Interviewer: The target is a bacterial BrnT family toxin: MHYIHTIDGVKPTFDPKKNAINLRRHKVSLTEGDGVLNDPLALTIEDDTAEGEQRFISIGMNSFGRLMVVVYTHRGENLRFISVRHAEPKERRAYEKGI

The starting nanobody is: QVQLVESGGGLVQAGDSLRLSCAASGRTFSISQLAWFRQAPGKEREFVAAIFRSDDLSYYADSVRGRFTISKDNAKNTVNLRMNSLKSEDTAIYYCAALEKSGFVNILNPNSYDYWGQGTQVTVSS

Computed backbone of the complex, before any changes:
């Protein structure tokens, strides 16, 4: 079995203030991004348009089988979730075709 | 019009370390990710590790996490795989692969990658 790991297999960390913002904006907790980065079918892109901190976007199935979009960054070996939301129909189609 | 050449393979004992290198040449400016894959006899080519060229974010297969380290030297257009605590199950041909920037990709899927080296054999004996 092959899974992608972005770091050492430790769960990503997130800022409680960012989690509160994510809940207001997207109606999901950042913790619902759990499992997305371990989805072997996940699709990923580096977001070069962000000034300053490099960001990455992944589309994948979370630990509960829901398709999510996660925006995240890293510093050294730490991975931080910035936002988590449900995938939109266009993103779901991209995910299904990317196999 | 990217050429990839692997080096550093060989025969080693279990527990040993080995360092693979991949030199990229040609029109390398459009490459977004570099990766290592491996293929053991009778098995499918499997993902080992990948790294973005514009950042140090790297991805590892579970079977190598904590033992292997991918790194890059953009000035020399090389990507390296340091392999520690080698096991017999690491025996395989190791391939370097490169992906042109094109949008969302499945990093684990060999079909996502545009350019491949010829491979270098790593054999780990007990």
């Amino acid at each position: 079995m092959h899974y992608i790991h972005t770091i050492d297999g430790v769960k990503p960390t997130f800022d409680p203030k960012k989690n509160a913002i994510n809940l207001r904006r997207h109606k999901v907790s950042l913790t619902e991004g759990d499992g997305v980065l371990n989805d072997p079918l996940a699709l990923t892109i580096e977001d070069d348009t962000a000034e300053g901190e490099q960001r990455f976007i992944s589309i994948g199935m979370n630990s509960f089988g829901r398709l999510m979009v996660v925006v995240y960054t890293h510093r050294g070996e730490n991975l931080r979730f910035i936002s988590v939301r449900h995938a939109e129909p266009k993103e779901r189609r991209a995910y299904e075709k990317g196999i | 019009q990217v050429q990839l050449v692997e080096s550093g393979g060989g025969l080693v004992q279990a527990g040993d370390s080995l360092r693979l290198s991949c030199a990229a040449s040609g029109r390398t400016f459009s490459i977004s990710q570099l990766a290592w894959f491996r293929q053991a006899p009778g098995k499918e080519r499997e993902f080992v590790a990948a790294i973005f060229r514009s950042d140090d974010l790297s991805y590892y297969a579970d079977s190598v996490r904590g033992r292997f380290t991918i790194s890059k030297d953009n000035a020399k257009n090389t990507v390296n795989l340091r392999m520690n605590s080698l096991k017999s199950e690491d025996t395989a041909i190791y391939y370097c692969a490169a992906l042109e920037k094109s949008g969302f990709v499945n990093i684990l899927n060999p079909n996502s990658y545009d350019y491949w080296g010829q491979g270098t054999q790593v054999t780990v004996s007990s």

Where do they meet?

Designer: The site spans target strands carrying Leu43 to Glu46, Phe56, Ile57, Ile59, Tyr72 and His74, plus the helix and loop around Leu37 and Pro40. The nanobody uses mainly CDR2 and CDR3, and its numbering here is sequential. All structures and binding effects are computed predictions, not measurements.

Interviewer: What does the mutant Ser54→Ala/Phe104→Thr do?

Designer: In CDR2, Ser54 hydrogen-bonds to target Glu46; in CDR3, Phe104 lies against target Leu43, Thr44, Ile45, Ile57 and Ile59. The modelled interface deteriorates sharply, with no reliable pose. Losing either the bond or the hydrophobic cover could explain it.

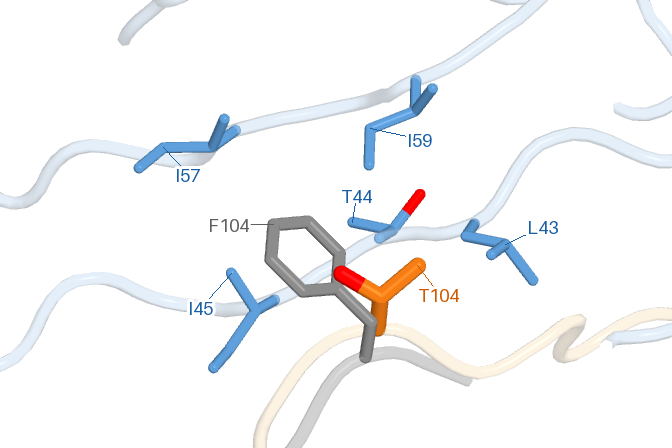
Phe104→Thr laid onto the starting pose, with the old side chain gray, the new orange, and target residues, including Leu43, Ile45 and Ile59, blue. Throughout, dashed lines are the polar contacts of just the one model drawn; a bond that most other predictions lack is treated as absent in the text.

Interviewer: And Phe52→Lys/Val105→Ile?

Designer: Phe52, in CDR2, rests on target Glu46 and Phe56, while Val105, in CDR3, pairs backbones with target Thr44. The mutant comes out far behind in the prediction and cannot be placed confidently. Losing the ring is a plausible cause, but neither replacement is isolated.

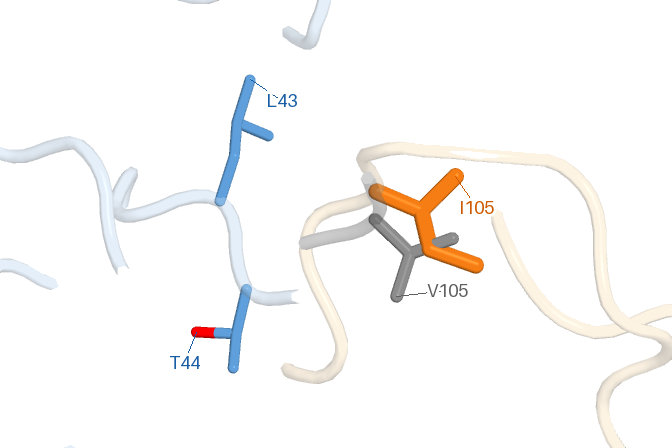
Val105→Ile laid onto the starting pose, beside target Leu43 and Thr44.

Interviewer: What about Leu108→Tyr?

Designer: This CDR3 leucine touches target Pro40. Predicted affinity increases, making this the running best. Tyrosine keeps that contact, reaches target Ile4 and hydrogen-bonds to the backbone of target Leu37, probably outweighing binder Ile107's lost packing against target Thr44.

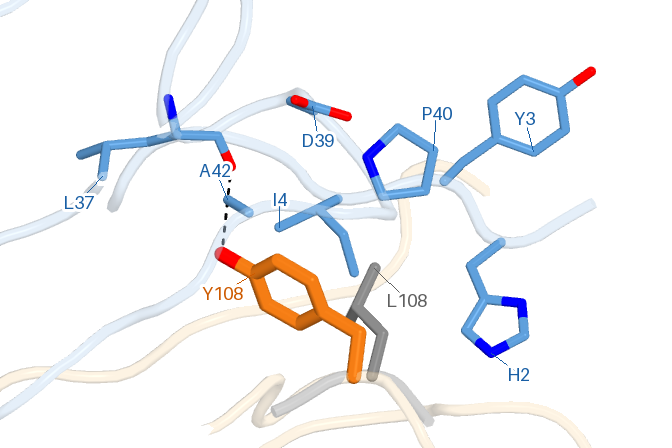
Leu108→Tyr near target Ile4, Leu37 and Pro40.

Interviewer: How does Asp56→His/Gly103→Met fare?

Designer: Asp56, in CDR2, only grazes target His74, as Gly103, in CDR3, does target Thr44 and Ile45. The pair is predicted to weaken binding. Both new residues remain just as peripheral, so the contacts do not explain it.

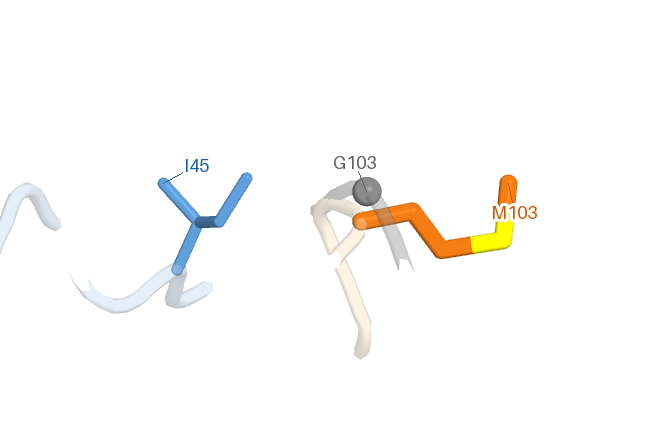
Gly103→Met beside target Ile45.

Interviewer: And Leu57→Ala?

Designer: This CDR2 leucine sits against target Phe56 and His74. Predicted affinity is about unchanged, so the running best stays. Alanine still touches both, suggesting the bulk is dispensable. Binder Tyr59 gains packing and a hydrogen bond with target His74, perhaps compensating as binder Asp55 loses its bond there and its contact with target Phe56.

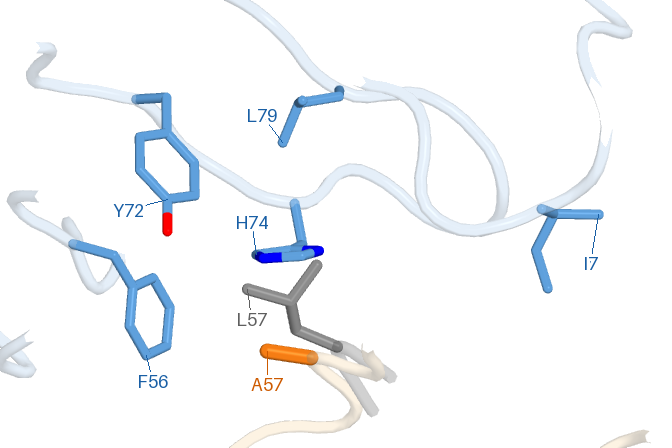
Leu57→Ala near target Phe56, Tyr72 and His74.

Interviewer: What happens with Phe52→Tyr/Tyr59→Gln?

Designer: Binder Phe52 contacts target Glu46 and Phe56, and Tyr59, also in CDR2, hydrogen-bonds to target Tyr72. The pair is predicted to be harmless, but is not kept. The new tyrosine preserves the ring's contacts, while glutamine merely brushes target Ile4 and His5. The lost bond may be dispensable here, or offset.

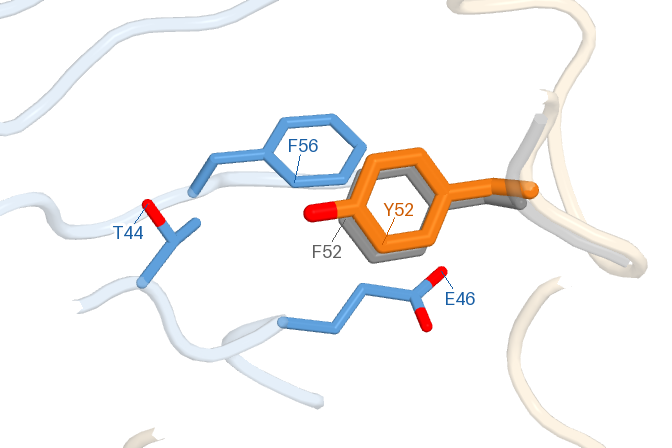
Phe52→Tyr with target Thr44, Glu46 and Phe56.

Interviewer: And Asp55→Tyr/Ile107→Val?

Designer: Asp55, in CDR2, touches target Gln54, Phe56 and His74, hydrogen-bonding to the last; Ile107, in CDR3, skims target Thr44. Predicted affinity decreases greatly, and no dependable pose emerges. Tyrosine may crowd the site, though valine could contribute.

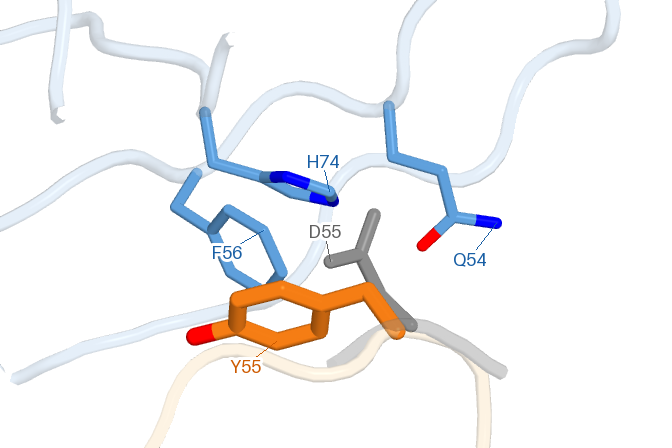
Asp55→Tyr with target Gln54, Phe56 and His74.

Interviewer: What about Phe104→Trp?

Designer: Binder Phe104 covers target Leu43, Thr44, Ile45, Ile57 and Ile59. The modelled interface improves, and tryptophan joins Tyr108 in the running best. It retains those contacts and adds target Ile99, while binder Ile107 settles back against target Thr44. The larger ring probably covers this hydrophobic patch more fully.

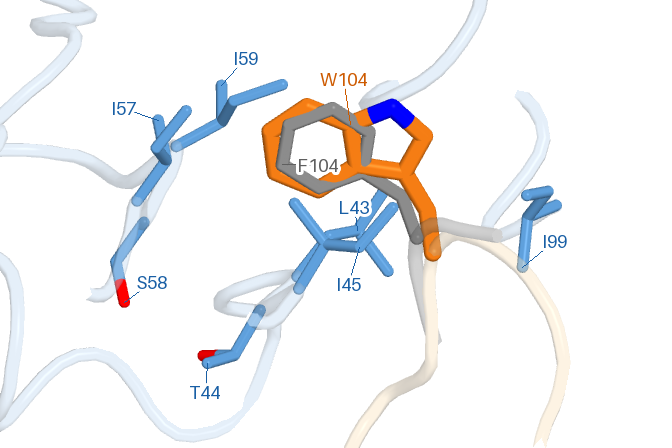
Phe104→Trp among target Leu43, Ile45, Ile57, Ile59 and Ile99.

Interviewer: And Phe52→Leu?

Designer: The binder's ring lies on target Glu46 and Phe56. This replacement alone is predicted to be very harmful, leaving no convincing pose. Since tyrosine is tolerated in a paired mutant, the position seems to need a flat aromatic face, beyond mere hydrophobicity.

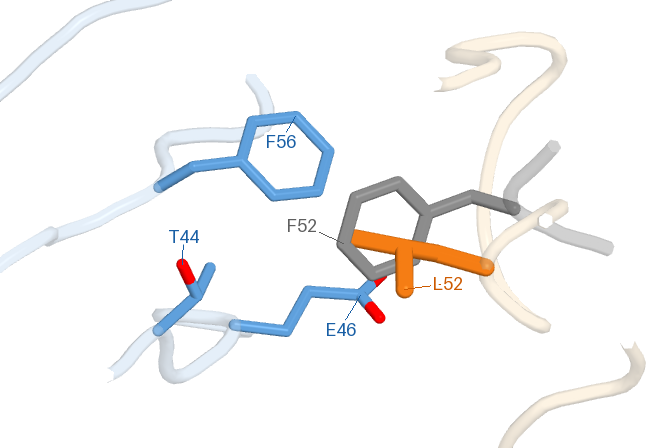
Phe52→Leu with target Thr44, Glu46 and Phe56.

Interviewer: What does Asp56→Gln do?

Designer: Binder Asp56 hardly reaches target His74. The mutant comes out behind in the prediction. Glutamine meets target Gln54 and binder Phe52 gains target Thr44, but binder Asp55 loses its contacts with target Phe56 and His74. Similar losses are tolerated with Leu57→Ala, so the cause is uncertain.

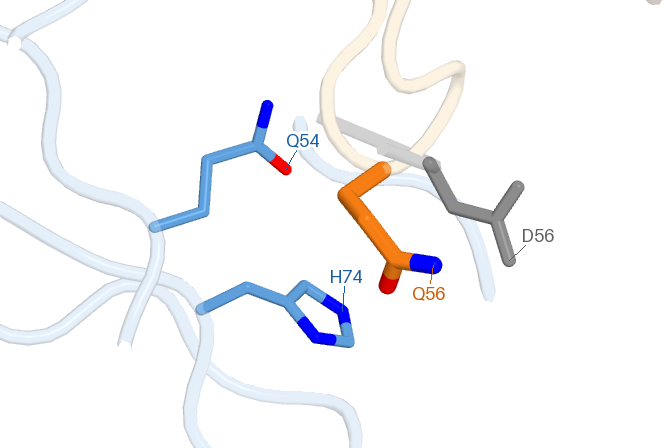
Asp56→Gln near target Gln54 and His74.

Interviewer: And Gly103→Gln?

Designer: The binder's glycine lightly touches target Thr44 and Ile45. Predicted affinity decreases. Glutamine touches them no more closely, and binder Tyr60 gains target His5, so contacts offer little explanation. Both mutants replacing this glycine fall behind, hinting that CDR3 needs its backbone freedom.

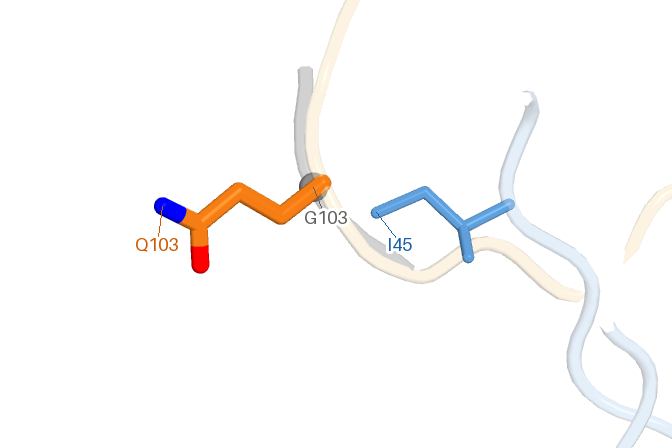
Gly103→Gln beside target Ile45.

Interviewer: How about Gln33→Ile/Leu57→Ala?

Designer: Gln33, in CDR1, has no persistent target contact; binder Leu57 touches target Phe56 and His74. The pair comes out ahead in the prediction, and both are kept. The pose shifts, with alanine holding the same contacts and isoleucine still making no steady ones. Binder Tyr59 gains packing and a hydrogen bond with target His74, while binder Asp55 leaves target Phe56 and His74 and approaches the like-charged target Glu46. Alanine alone is neutral in an earlier background, so isoleucine may help indirectly, but it is never tried separately.

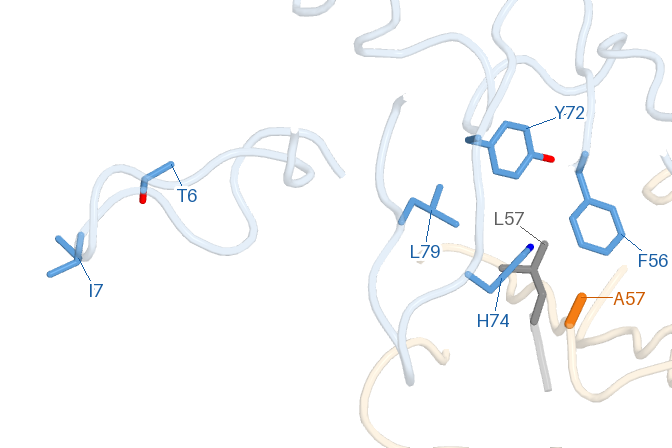
Leu57→Ala with target Phe56, Tyr72 and His74.

Interviewer: And Asp55→Ser/Ile107→Leu?

Designer: Binder Asp55 now touches target Gln54 and sits near target Glu46; binder Ile107 rests on target Thr44. The mutant is predicted to strengthen binding and becomes the running best. Serine just brushes target Glu46 and Phe56, and leucine keeps the threonine contact. Relief of charge repulsion is a likely reason, though the replacements cannot be separated.

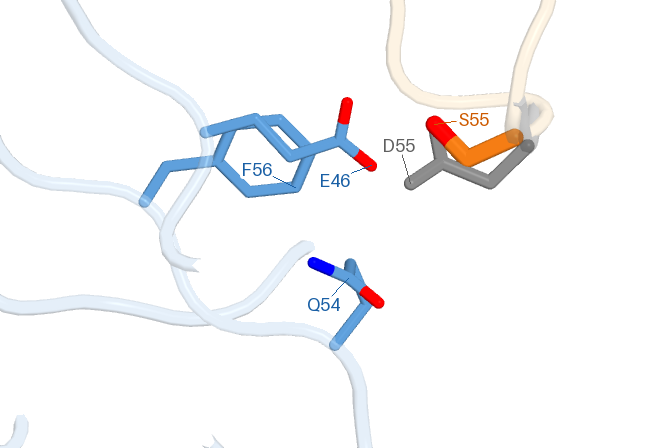
Asp55→Ser near target Glu46, Gln54 and Phe56.

Interviewer: What of Ser54→Val/Tyr59→Glu?

Designer: Binder Ser54 hydrogen-bonds to target Glu46. Binder Tyr59 lies against target Leu37, Tyr72 and His74, bonding to the latter two. The modelled interface deteriorates severely, with no trustworthy pose. Valine lacks the hydroxyl and glutamate puts a charge in place of a ring; either could be responsible.

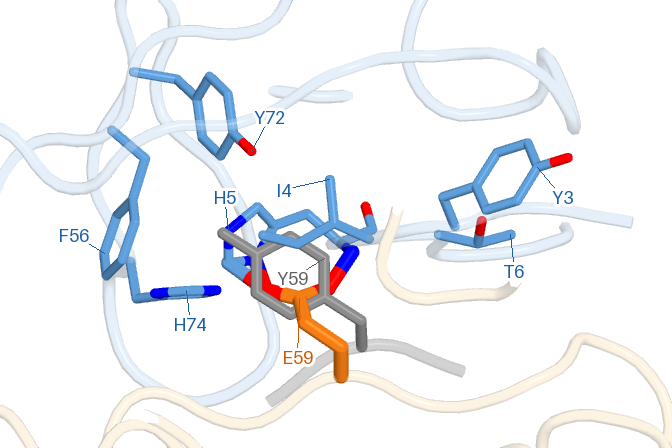
Tyr59→Glu near target Ile4, Tyr72 and His74.

Interviewer: And Leu107→Pro/Tyr108→Leu?

Designer: Binder Leu107 touches target Thr44, while binder Tyr108 contacts target Leu37, Asp39 and Pro40 and bonds to the backbone of the first. Predicted affinity decreases steeply. In a shifted pose, proline only grazes target Ala42 and leucine retains just target Pro40. Binder Tyr59 and framework Arg65 also lose packing against target Tyr72 and Val10, respectively. Proline may distort the loop, and losing tyrosine may loosen it.

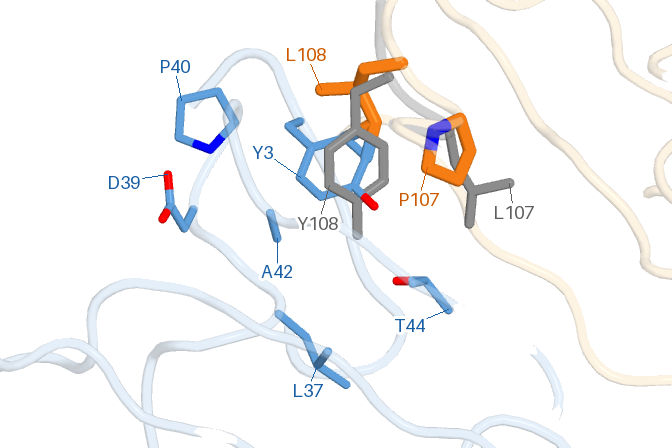
Leu107→Pro/Tyr108→Leu with target Leu37, Pro40, Ala42 and Thr44.

Interviewer: What about Val105→Thr?

Designer: Binder Val105 shares a backbone hydrogen bond with target Thr44. The mutant comes out about level in the prediction, and valine stays. Threonine makes the same bond, presumably because a similarly shaped side chain leaves the backbone undisturbed.

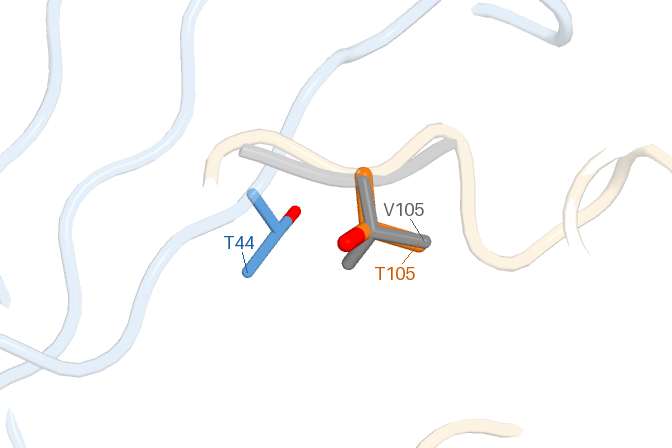
Val105→Thr beside target Thr44.

Interviewer: Which design is best overall?

Designer: The one carrying Gln33→Ile/Asp55→Ser/Leu57→Ala/Phe104→Trp/Ile107→Leu/Leu108→Tyr. It comes out far ahead of the start in the prediction, with a confidently modelled interface. Its sequence is: QVQLVESGGGLVQAGDSLRLSCAASGRTFSISILAWFRQAPGKEREFVAAIFRSSDASYYADSVRGRFTISKDNAKNTVNLRMNSLKSEDTAIYYCAALEKSGWVNLYNPNSYDYWGQGTQVTVSS

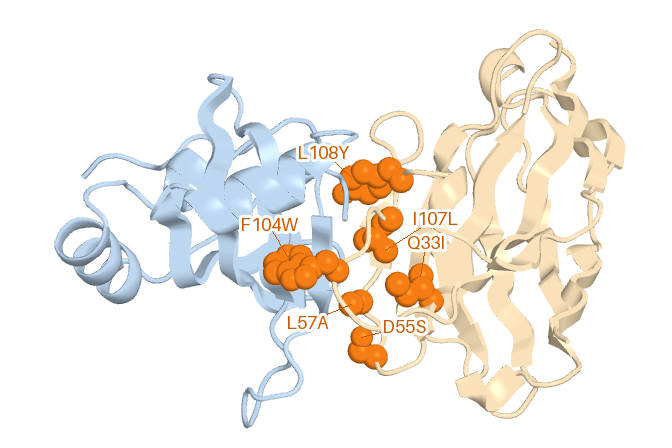
The final complex, with the target pale blue, the binder pale orange and side chains that differ from the start as orange spheres.

Interviewer: What does this target want from a binder?

Designer: In CDR3, the predictions favor tryptophan at 104 over the target's hydrophobic strands, and tyrosine at 108 to combine packing with a bond to target Leu37. Between them, binder Val105 and Asn106 hydrogen-bond to the backbone of target Thr44 and Pro40, respectively, and an aliphatic side chain suits 107.

In CDR2, they favor an aromatic ring at 52, serine at 54 facing target Glu46, and probably a small neutral residue at 55. Alanine suffices at 57. Tyrosine at 59 bridges target Tyr72 and His74, although an earlier paired mutant tolerates glutamine.

They argue against leucine at binder position 52 and against replacing Asp56 or Gly103 with larger residues. Less certainly, because the evidence comes from pairs, they disfavor a small residue at 104, bulk or negative charge at 55, glutamate at 59, proline at 107 and losing the hydroxyl at 54.